The target was a zinc-ribbon domain-containing protein from Pseudomonadota. Its binding site combined helices and loops, with a hydrophobic centre and several acidic residues around the rim.

Target sequence: MKNFACANCGNTVYFENVTCVKCGSTLGFDSAEQAIVAIADAGLSETTPDVPIFRKLNAGPDDVALHYCANAEFGVCNWLTPDSESHIFCKACDLNRIIPNLSEPGSLLAWRAIEHAKKRLVYSLLRFGLPFDGSASTKGPLTFDFVRNALTGHLDGVVTIDVSEADAVERERQRQQFDEPYRSLLGHLRHESGHYYWMVLVEEAGRLEEFREIFGDERDDYDAALARHHAHGPAADWQEQYVSAYASAHPWEDWAETWAHYLHMVDALDTAAAEGMEGHGLRLDIRDDIYSSVTFGALMARWIPLTIAMNSLSRSMGHDDFYPFVIPEPAYDKLAFVHRMIHERIEQQPQEPAASENAQTLNLTT

Starting minibinder, 69 residues: MFDLGENMSPEDLEKAQMVYDTLKALSDALKAAKKAREENKENPSPTIRKIIEILKIIIKILYAILKLF

Here is the predicted structure of the unmutated complex.
Amino acid sequence: MKNFACANCGNTVYFENVTCVKCGSTLGFDSAEQAIVAIADAGLSETTPDVPIFRKLNAGPDDVALHYCANAEFGVCNWLTPDSESHIFCKACDLNRIIPNLSEPGSLLAWRAIEHAKKRLVYSLLRFGLPFDGSASTKGPLTFDFVRNALTGHLDGVVTIDVSEADAVERERQRQQFDEPYRSLLGHLRHESGHYYWMVLVEEAGRLEEFREIFGDERDDYDAALARHHAHGPAADWQEQYVSAYASAHPWEDWAETWAHYLHMVDALDTAAAEGMEGHGLRLDIRDDIYSSVTFGALMARWIPLTIAMNSLSRSMGHDDFYPFVIPEPAYDKLAFVHRMIHERIEQQPQEPAASENAQTLNLTT
Amino acid sequence: MFDLGENMSPEDLEKAQMVYDTLKALSDALKAAKKAREENKENPSPTIRKIIEILKIIIKILYAILKLF
């Protein structure tokens, strides 16, 4: 996740900050600008008594007053919303269906950890210009359930996260039990969002034939495929075909793992660009929008030197590699497909149901 | 502001969550009512307009109550 600059003093500030440590300015995240903004106290809302309102330091006469998301009261959110629209929750918190039971010990801290990771995911979605509201899928908006003793997964637009995955002790226990280096809250959220965007970008966009040529036939029995994977493990040569061992279990998991890796790459490169990182064949122009204006070939040409440098630094600190995966040619093609689905996405137009498959084929553009 | 949750008792967190659950339900109801208004903008319903204004008032009161924690 990249850092930002305080609009008042230029000091480095973090995505979760509410105060600039240098100048004392009040900070919040503005989803419209996709940035941390500096804001000044503008009194109390006339429409919601006792709610502090703010204005951006560079606000024009037409800019509306802002207030923090209601979840700022729990210390889990620093996102801003326009006061004039009666928006109680920010765009990221508005996606929540179920929050943890806060009366249970450790659940508030667990929820804070989940919200920090979810907001990093939603930041990437905003930067890609990807939809997540009620118009994004025929299944509805991307939404979240945070529940204890549940299976982490996605079904029909709902991402379920087991709250125990956020507990500091439980995260360490799971990391020791699973040989998967990217096993984190953010990694799980990115993976599960991949299942949602498969529906949006592949299935509902009429691109299943393109998907099947690269990822294989997703109609293979999912439960049986997972049972085979848990019973026998991945194929011995999975490193030649897949980004991860789990990606080899089923074409849906292959897509979701590939999707998560793609989001990690883009966010890490955007971070490296924002920090002015250079050297050893790595050259990032800070003016490049890594989320929108670069080709996949340009991303990978930057990604490889970055991982070499970061793996070397991680070893200097006595840690495991930053990015321990080798990207074989088939996995490269899968990552390129994810890039194409995001940047060359087909909007679905409202139409009457087609009478034949030929009519459906005619609705598939390039 | 991010430190306030660490200072809340379990009892205060339970009460604050009850207010949150009500706010979330009313916020979702308000979005549904606004969507219904948009879908019928050529034939506006005075009932939907009244519902939207009532929901806005109740949400404002509950949000002010949440600020007291």
């Amino acid at each position: 996740m990249k850092n930002f600059a305080c609009a008042n003093c230029g000091n480095t500030v973090y995505f979760e900050n509410v105060t600039c440590v240098k100048c004392g300015s009040t900070l919040g995240f503005d989803s419209a600008e996709q940035a941390i903004v500096a804001i000044a106290d503008a009194g109390l809302s006339e429409t919601t008594p006792d709610v502090p309102i703010f204005r951006k330091l560079n606000a024009g006469p037409d800019d509306v007053a802002l207030h923090y998301c209601a979840n700022a009261e729990f210390g889990v959110c620093n996102w801003l919303t326009p006061d004039s629209e009666s928006h109680i929750f920010c765009k990221a918190c508005d996606l929540n269906r179920i929050i943890p039971n806060l009366s249970e010990p450790g659940s508030l801290l667990a929820w804070r950890a989940i919200e920090h990771a979810k907001k990093r995911l939603v930041y990437s979605l905003l930067r890609f210009g990807l939809p997540f509201d009620g118009s994004a899928s025929t299944k509805g908006p991307l939404t979240f359930d945070f529940v204890r003793n549940a299976l982490t997964g996605h079904l029909d637009g709902v991402v379920t996260i087991d709250v125990s995955e956020a507990d500091a002790v439980e995260r360490e226990r799971q990391r020791q039990q699973f040989d998967e280096p990217y096993r984190s809250l953010l990694g799980h959220l990115r993976h599960e969002s991949g299942h949602y965007y498969w529906m949006v970008l592949v299935e509902e966009a009429g691109r299943l034939e393109e998907f099947r040529e690269i990822f294989g036939d997703e109609r293979d029995d999912y439960d049986a495929a997972l049972a085979r994977h848990h019973a026998h493990g991945p194929a011995a040569d999975w490193q030649e075909q897949y980004v991860s061992a789990y990606a080899s279990a089923h074409p849906w998991e292959d897509w979701a793992e590939t999707w998560a890796h793609y989001l990690h790459m883009v966010d890490a490169l955007d971070t490296a660009a924002a920090e002015g990182m250079e050297g050893h064949g790595l050259r990032l122009d800070i003016r490049d929008d890594i989320y929108s204006s670069v080709t996949f070939g340009a991303l990978m040409a930057r990604w490889i030197p970055l991982t070499i440098a970061m793996n070397s630094l991680s070893r200097s600190m006595g840690h495991d590699d930053f990015y321990p995966f080798v990207i074989p040619e088939p996995a490269y093609d899968k990552l390129a497909f994810v890039h194409r689905m995001i940047h060359e996405r087909i909007e679905q137009q409202p139409q009457e149901p087609a009478a034949s498959e030929n009519a459906q084929t005619l609705n598939l553009t390039t | 502001m991010f430190d306030l949750g660490e200072n809340m008792s379990p009892e205060d967190l339970e009460k604050a969550q009850m207010v949150y659950d009500t706010l979330k339900a009313l916020s979702d109801a308000l979005k549904a009512a606004k969507k219904a208004r948009e879908e019928n903008k050529e034939n506006p319903s005075p009932t939907i307009r009244k519902i939207i204004e009532i929901l806005k008032i109740i949400i404002k009161i509950l949000y002010a109550i949440l600020k007291l924690f």

All structures and outcomes here were predicted rather than measured, and may not reflect real binding.

The binder's first helix laid A16, Y20 and L23 across a patch formed by target F74, F89 and I99, while its K24 and K31 paired with target D94. The second helix reached target T48, E73 and I88. Each mutant was made from, and compared with, the reference, meaning the best design up to that point.

## Q17R

My reading of the prediction was that Q to R at position 17 greatly weakened binding. In the first helix, Q17 had rested against target I99 and L102 and hydrogen-bonded to the backbone of P100 and L102. With arginine, the binder could not be placed reliably. Perhaps the longer, charged side chain did not suit that loop in the starting arrangement.

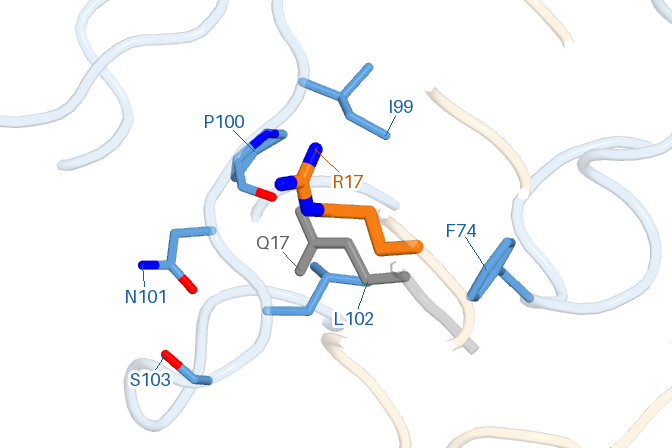
Q17R near target I99, P100 and L102, with the old side chain gray, the new one orange and target residues blue. These views use one predicted model apiece and draw its polar contacts as dashes; some don't hold up in repeat predictions, and the text doesn't count them.

## Y63W

With Y to W at position 63, the binder was predicted to hold the target about as before. This second-helix tyrosine had contacted target T48, V51, A70 and I88 and hydrogen-bonded to the backbone of target Y68. Tryptophan kept the packing, added target H67 and lost the hydrogen bond, possibly an even trade. The reference stood.

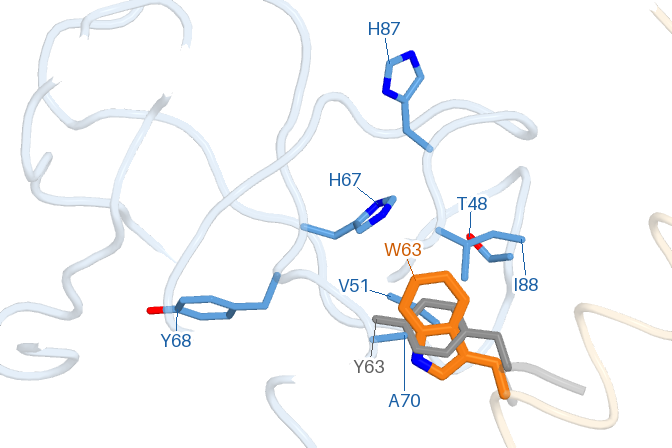
Y63W among target T48, V51, H67, Y68, A70 and I88.

## E14G and Y63E

After E to G at position 14 and Y to E at position 63, expected binding stayed roughly level. Position 14 only grazed target S103 either way, and E63 made no lasting contact. The binder shifted: Q17 lost target I99 and P100, while L13 gained target S103 and P105, and Y20 gained target W111. These gains may have offset the losses, but neither substitution was kept.

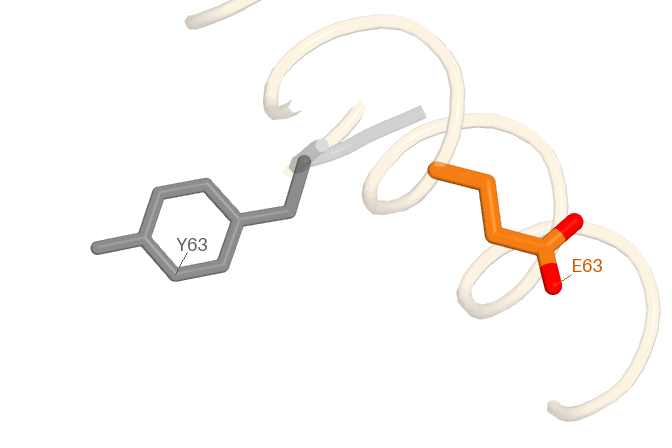
Y63E, with the old binder overlaid on the new pose and no target residue near enough to draw.

## Q17E

For Q to E at position 17, the modelled interface was far worse, and the mutant was dropped. No trustworthy pose emerged to inspect. Glutamate is about glutamine's size but lacks its amide hydrogen-bond donor, so I suspect the starting arrangement favored a neutral amide beside the backbone of target P100 and L102.

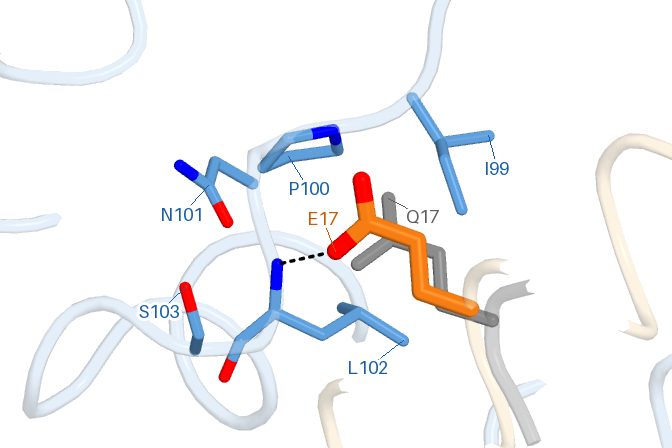
Q17E beside the target stretch from I99 to S103.

## E6L

The prediction for E to L at position 6 was essentially unchanged binding. This binder loop residue gave up a salt bridge to target R112 and settled against target L108 and L109. Hydrophobic contact apparently served about as well as the charge pair, and the starting design remained the reference.

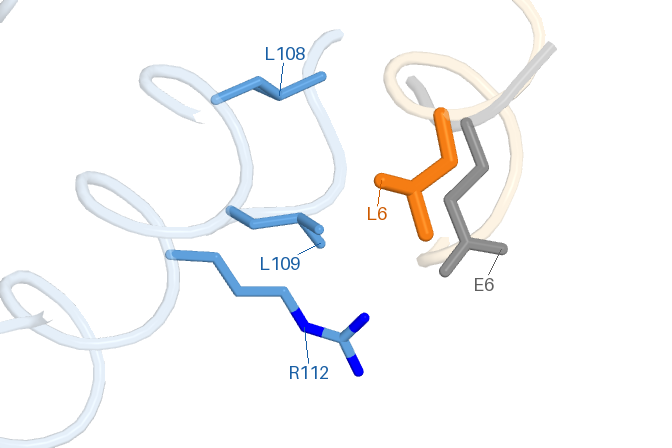
E6L with target L108, L109 and R112.

## K67R

Computationally, the binder carrying K to R at position 67 bound better than the reference. The lysine, in the second helix, had formed a salt bridge with target E73. Arginine instead lay against target D50 and hydrogen-bonded to its backbone. Its broad guanidinium group, with several donors, may have suited that loop better. This mutant became the reference.

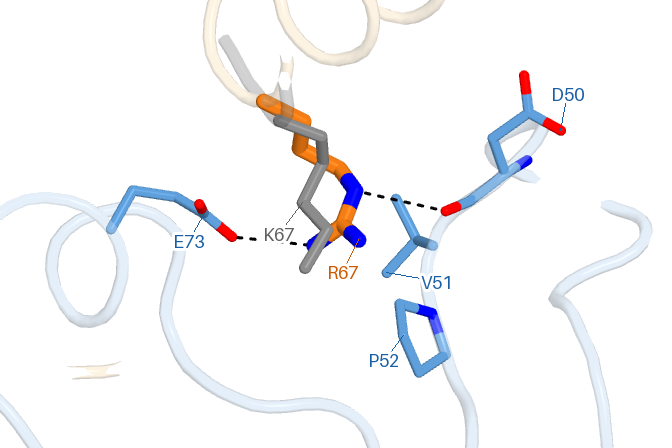
K67R with target D50, V51, P52 and E73.

## F2S

My guess from the model was that F to S at position 2 left binding much the same. F2 had only brushed target F74, whereas serine hydrogen-bonded to target E73. Elsewhere, binder K34 bonded to target S86 and binder K56 paired with target E85. These polar additions brought no clear benefit, perhaps because water competes for such groups, and the serine was not retained.

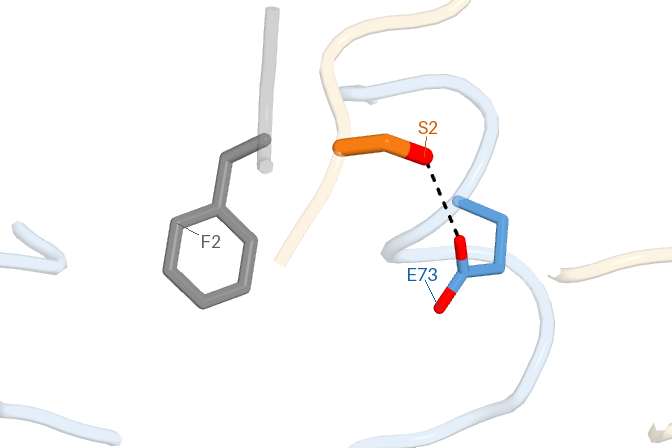
F2S near target E73, with the old binder overlaid on the new pose.

## A16K and L30K

Once A to K at position 16 and L to K at position 30 were in place, the binder was predicted to bind far more tightly. K16 lay against target F74, as alanine had. L30 had scarcely reached target S86, but K30 ran along target E85, S86 and I88 and hydrogen-bonded to the E85 backbone. Lysine offers both a hydrocarbon stem for packing and a positive tip, plausibly a good match for this acidic loop.

The pose also moved, bringing binder L26 onto target I88 as binder I59 left it, and giving R67 a salt bridge to target D50. This comparison could not divide the credit between the lysines. Both joined R67 in the new reference.

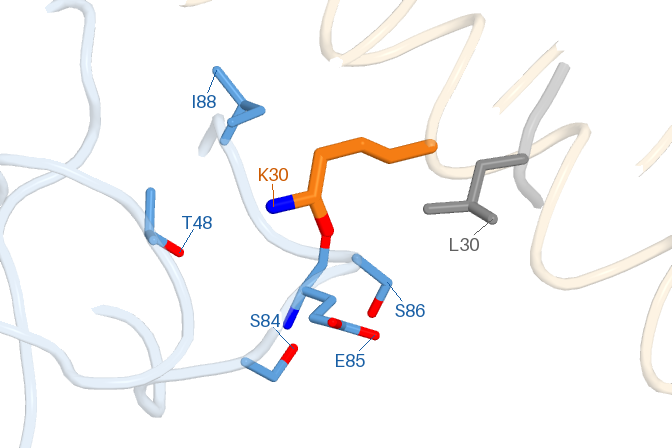
L30K beside target S84, E85, S86 and I88.

## F2I and L4M

With F to I at position 2 and L to M at position 4, binding was expected to stay about level with the reference. Position 2 had no stable contact before or after, and methionine lost the packing of L4 against target L109 and R112. Binder K16 picked up target L108. The L4 contacts seemed dispensable, and the reference was unchanged.

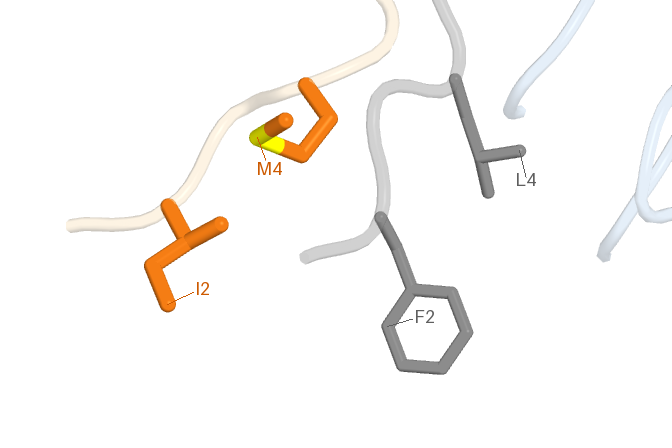
L4M and F2I, with the old binder overlaid on the new pose and no target residue near enough to draw.

## E14Q

For E to Q at position 14, the modelled interface performed much as before. Both side chains merely skimmed target S103, so the charge at this first-helix position probably mattered little. The substitution was not carried forward.

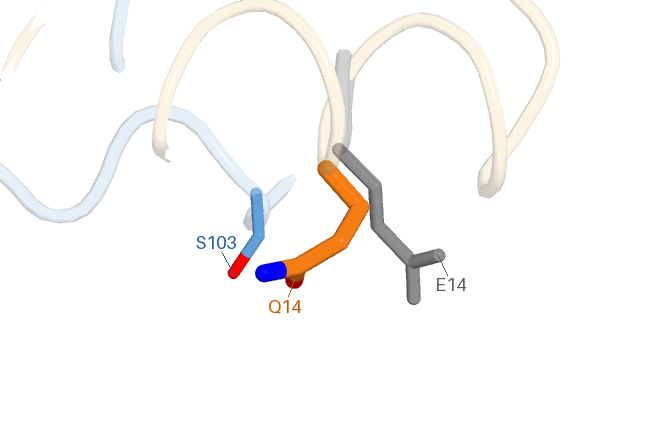
E14Q next to target S103.

## F2E and L4N

The computed verdict on F to E at position 2 with L to N at position 4 was little change. E2 came only marginally into contact with target R112, while N4 kept target L109 but lost R112. Binder K16 again reached target L108. The binder's N-terminal loop appeared to accept polar residues as readily as hydrophobic ones, and neither substitution was kept.

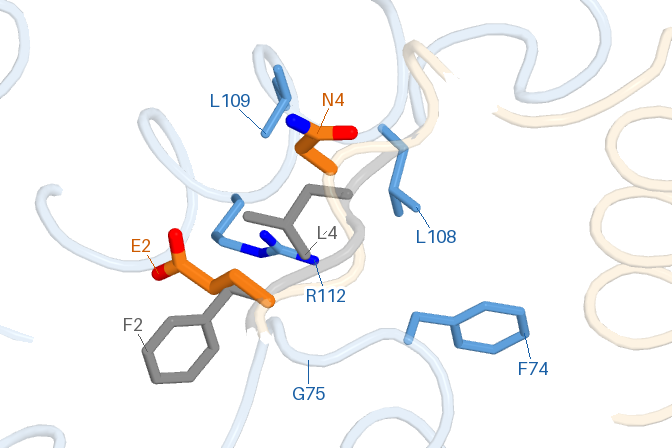
L4N and F2E near target F74, L108, L109 and R112.

## K30V

In the computation, the binder carrying K to V at position 30 bound less well than the reference. Valine, short and without a side-chain donor, lost the hydrogen bond to target E85 and the packing along that loop, retaining only a glancing contact with S86. The pose shifted, and despite some new contacts, binder V19 left target F74 and binder Y20 left target W111. This supported a contribution from K30, which stayed, without settling what K16 added.

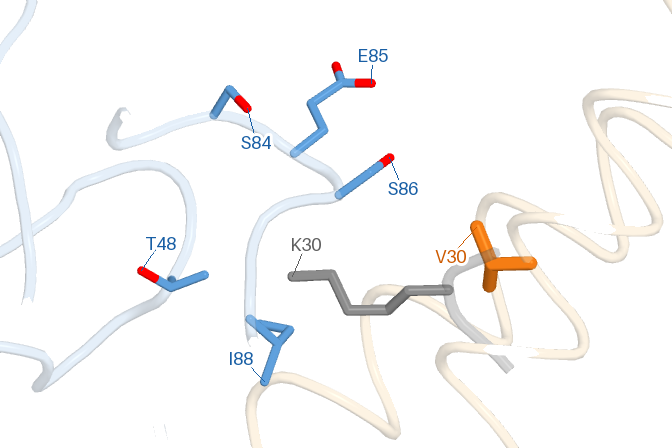
K30V beside target E85, S86 and I88.

## Y63R

I took from the prediction that Y to R at position 63 left binding about the same. In this reference the tyrosine leaned on target T48 and P49, whereas arginine hardly met T48. Binder K16 gained target L108. Tyrosine stayed, although tolerance of tryptophan, glutamate and now arginine suggested that its packing was not essential.

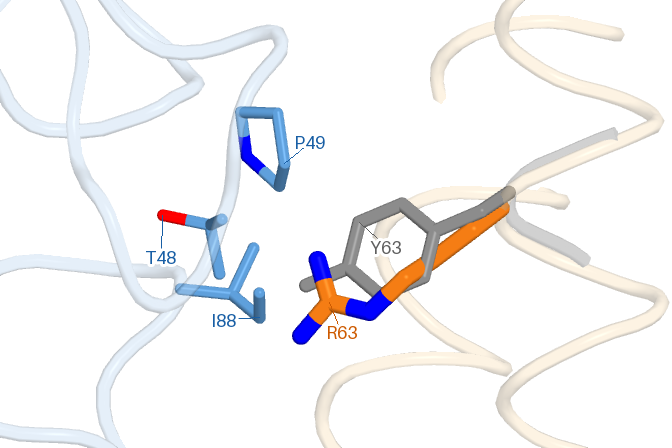
Y63R with target T48, P49 and I88.

## Q17R in the K16, K30, R67 background

With Q to R at position 17 in this background, the binder was predicted to bind about as well as the reference. Arginine lost glutamine's hydrogen bond to the target L102 backbone but packed against L102 and S103. Binder Y20 gained target L102, and binder K16 gained target L108.

The same substitution had been very damaging at the start. The intervening changes may have anchored the binder well enough, or moved it far enough, to make position 17 less critical. Glutamine was retained.

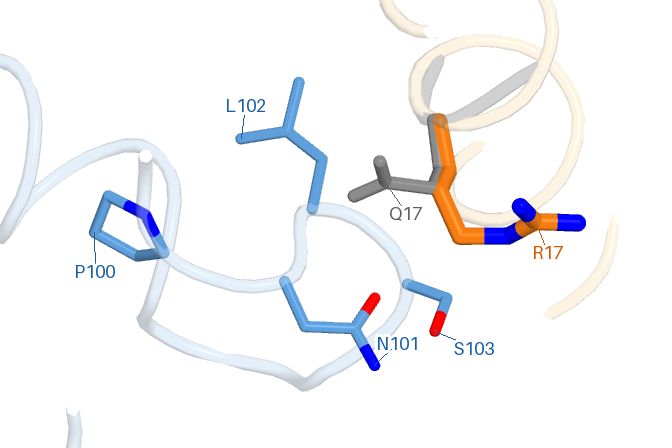
Q17R against target P100, N101, L102 and S103.

## M8F

After M to F at position 8, expected binding remained close to that of the reference. Either side chain, in the binder's loop, only grazed target L108, so the ring apparently found nothing to fill. Binder K16 reached L108 too, as in other neutral mutants, and the substitution was not adopted.

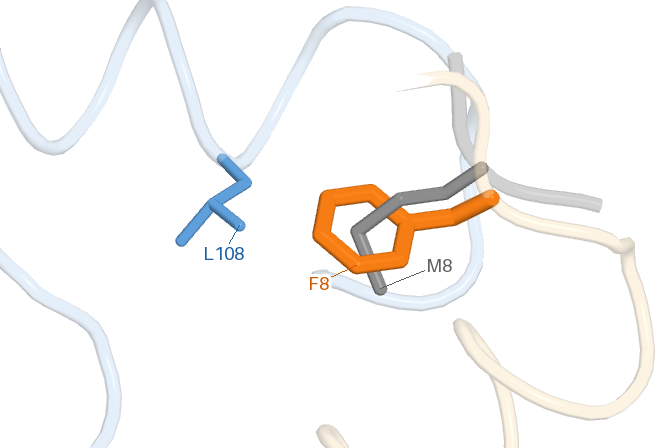
M8F near target L108.

## The resulting design

The best design carried A16K, L30K and K67R. It was predicted to bind far better than the start, with a confidently modelled interface.

Final sequence: MFDLGENMSPEDLEKKQMVYDTLKALSDAKKAAKKAREENKENPSPTIRKIIEILKIIIKILYAILRLF

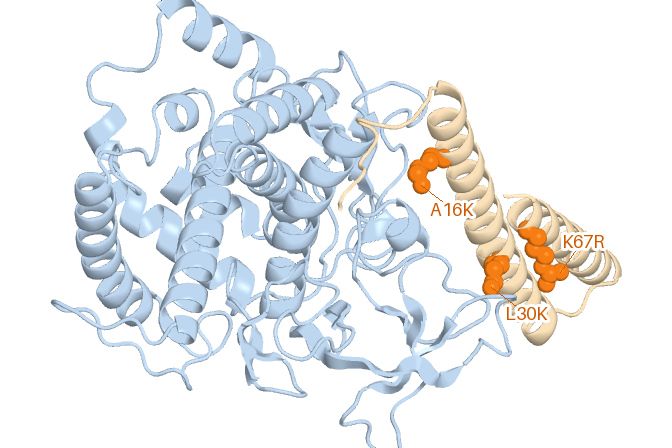
The final complex, with the target pale blue, the binder pale orange and the substituted side chains as orange spheres.

## What the predictions favored

The favored interface rested mainly on the binder's first helix, where V19, Y20, L23, L26 and S27 covered target F74, I88 and F89, and Y20 also reached I99 and W111. The case for largely hydrophobic side chains here came from contacts alone, since these positions were never varied.

Around that core, the predictions favored long, basic side chains facing acidic loops: binder K30 at target E85, introduced together with K16 over target F74, and binder R67 at target D50. Binder K31 and R37 added salt bridges to target D94 and E85, respectively. Substitutions in the binder's N-terminal loop or at positions 14 and 63 made little difference.

The models argued against a short hydrophobic residue such as valine at position 30. They also made neutral glutamine the safer choice at position 17, where either charge was very costly in the starting design and arginine was tolerated only in the improved one.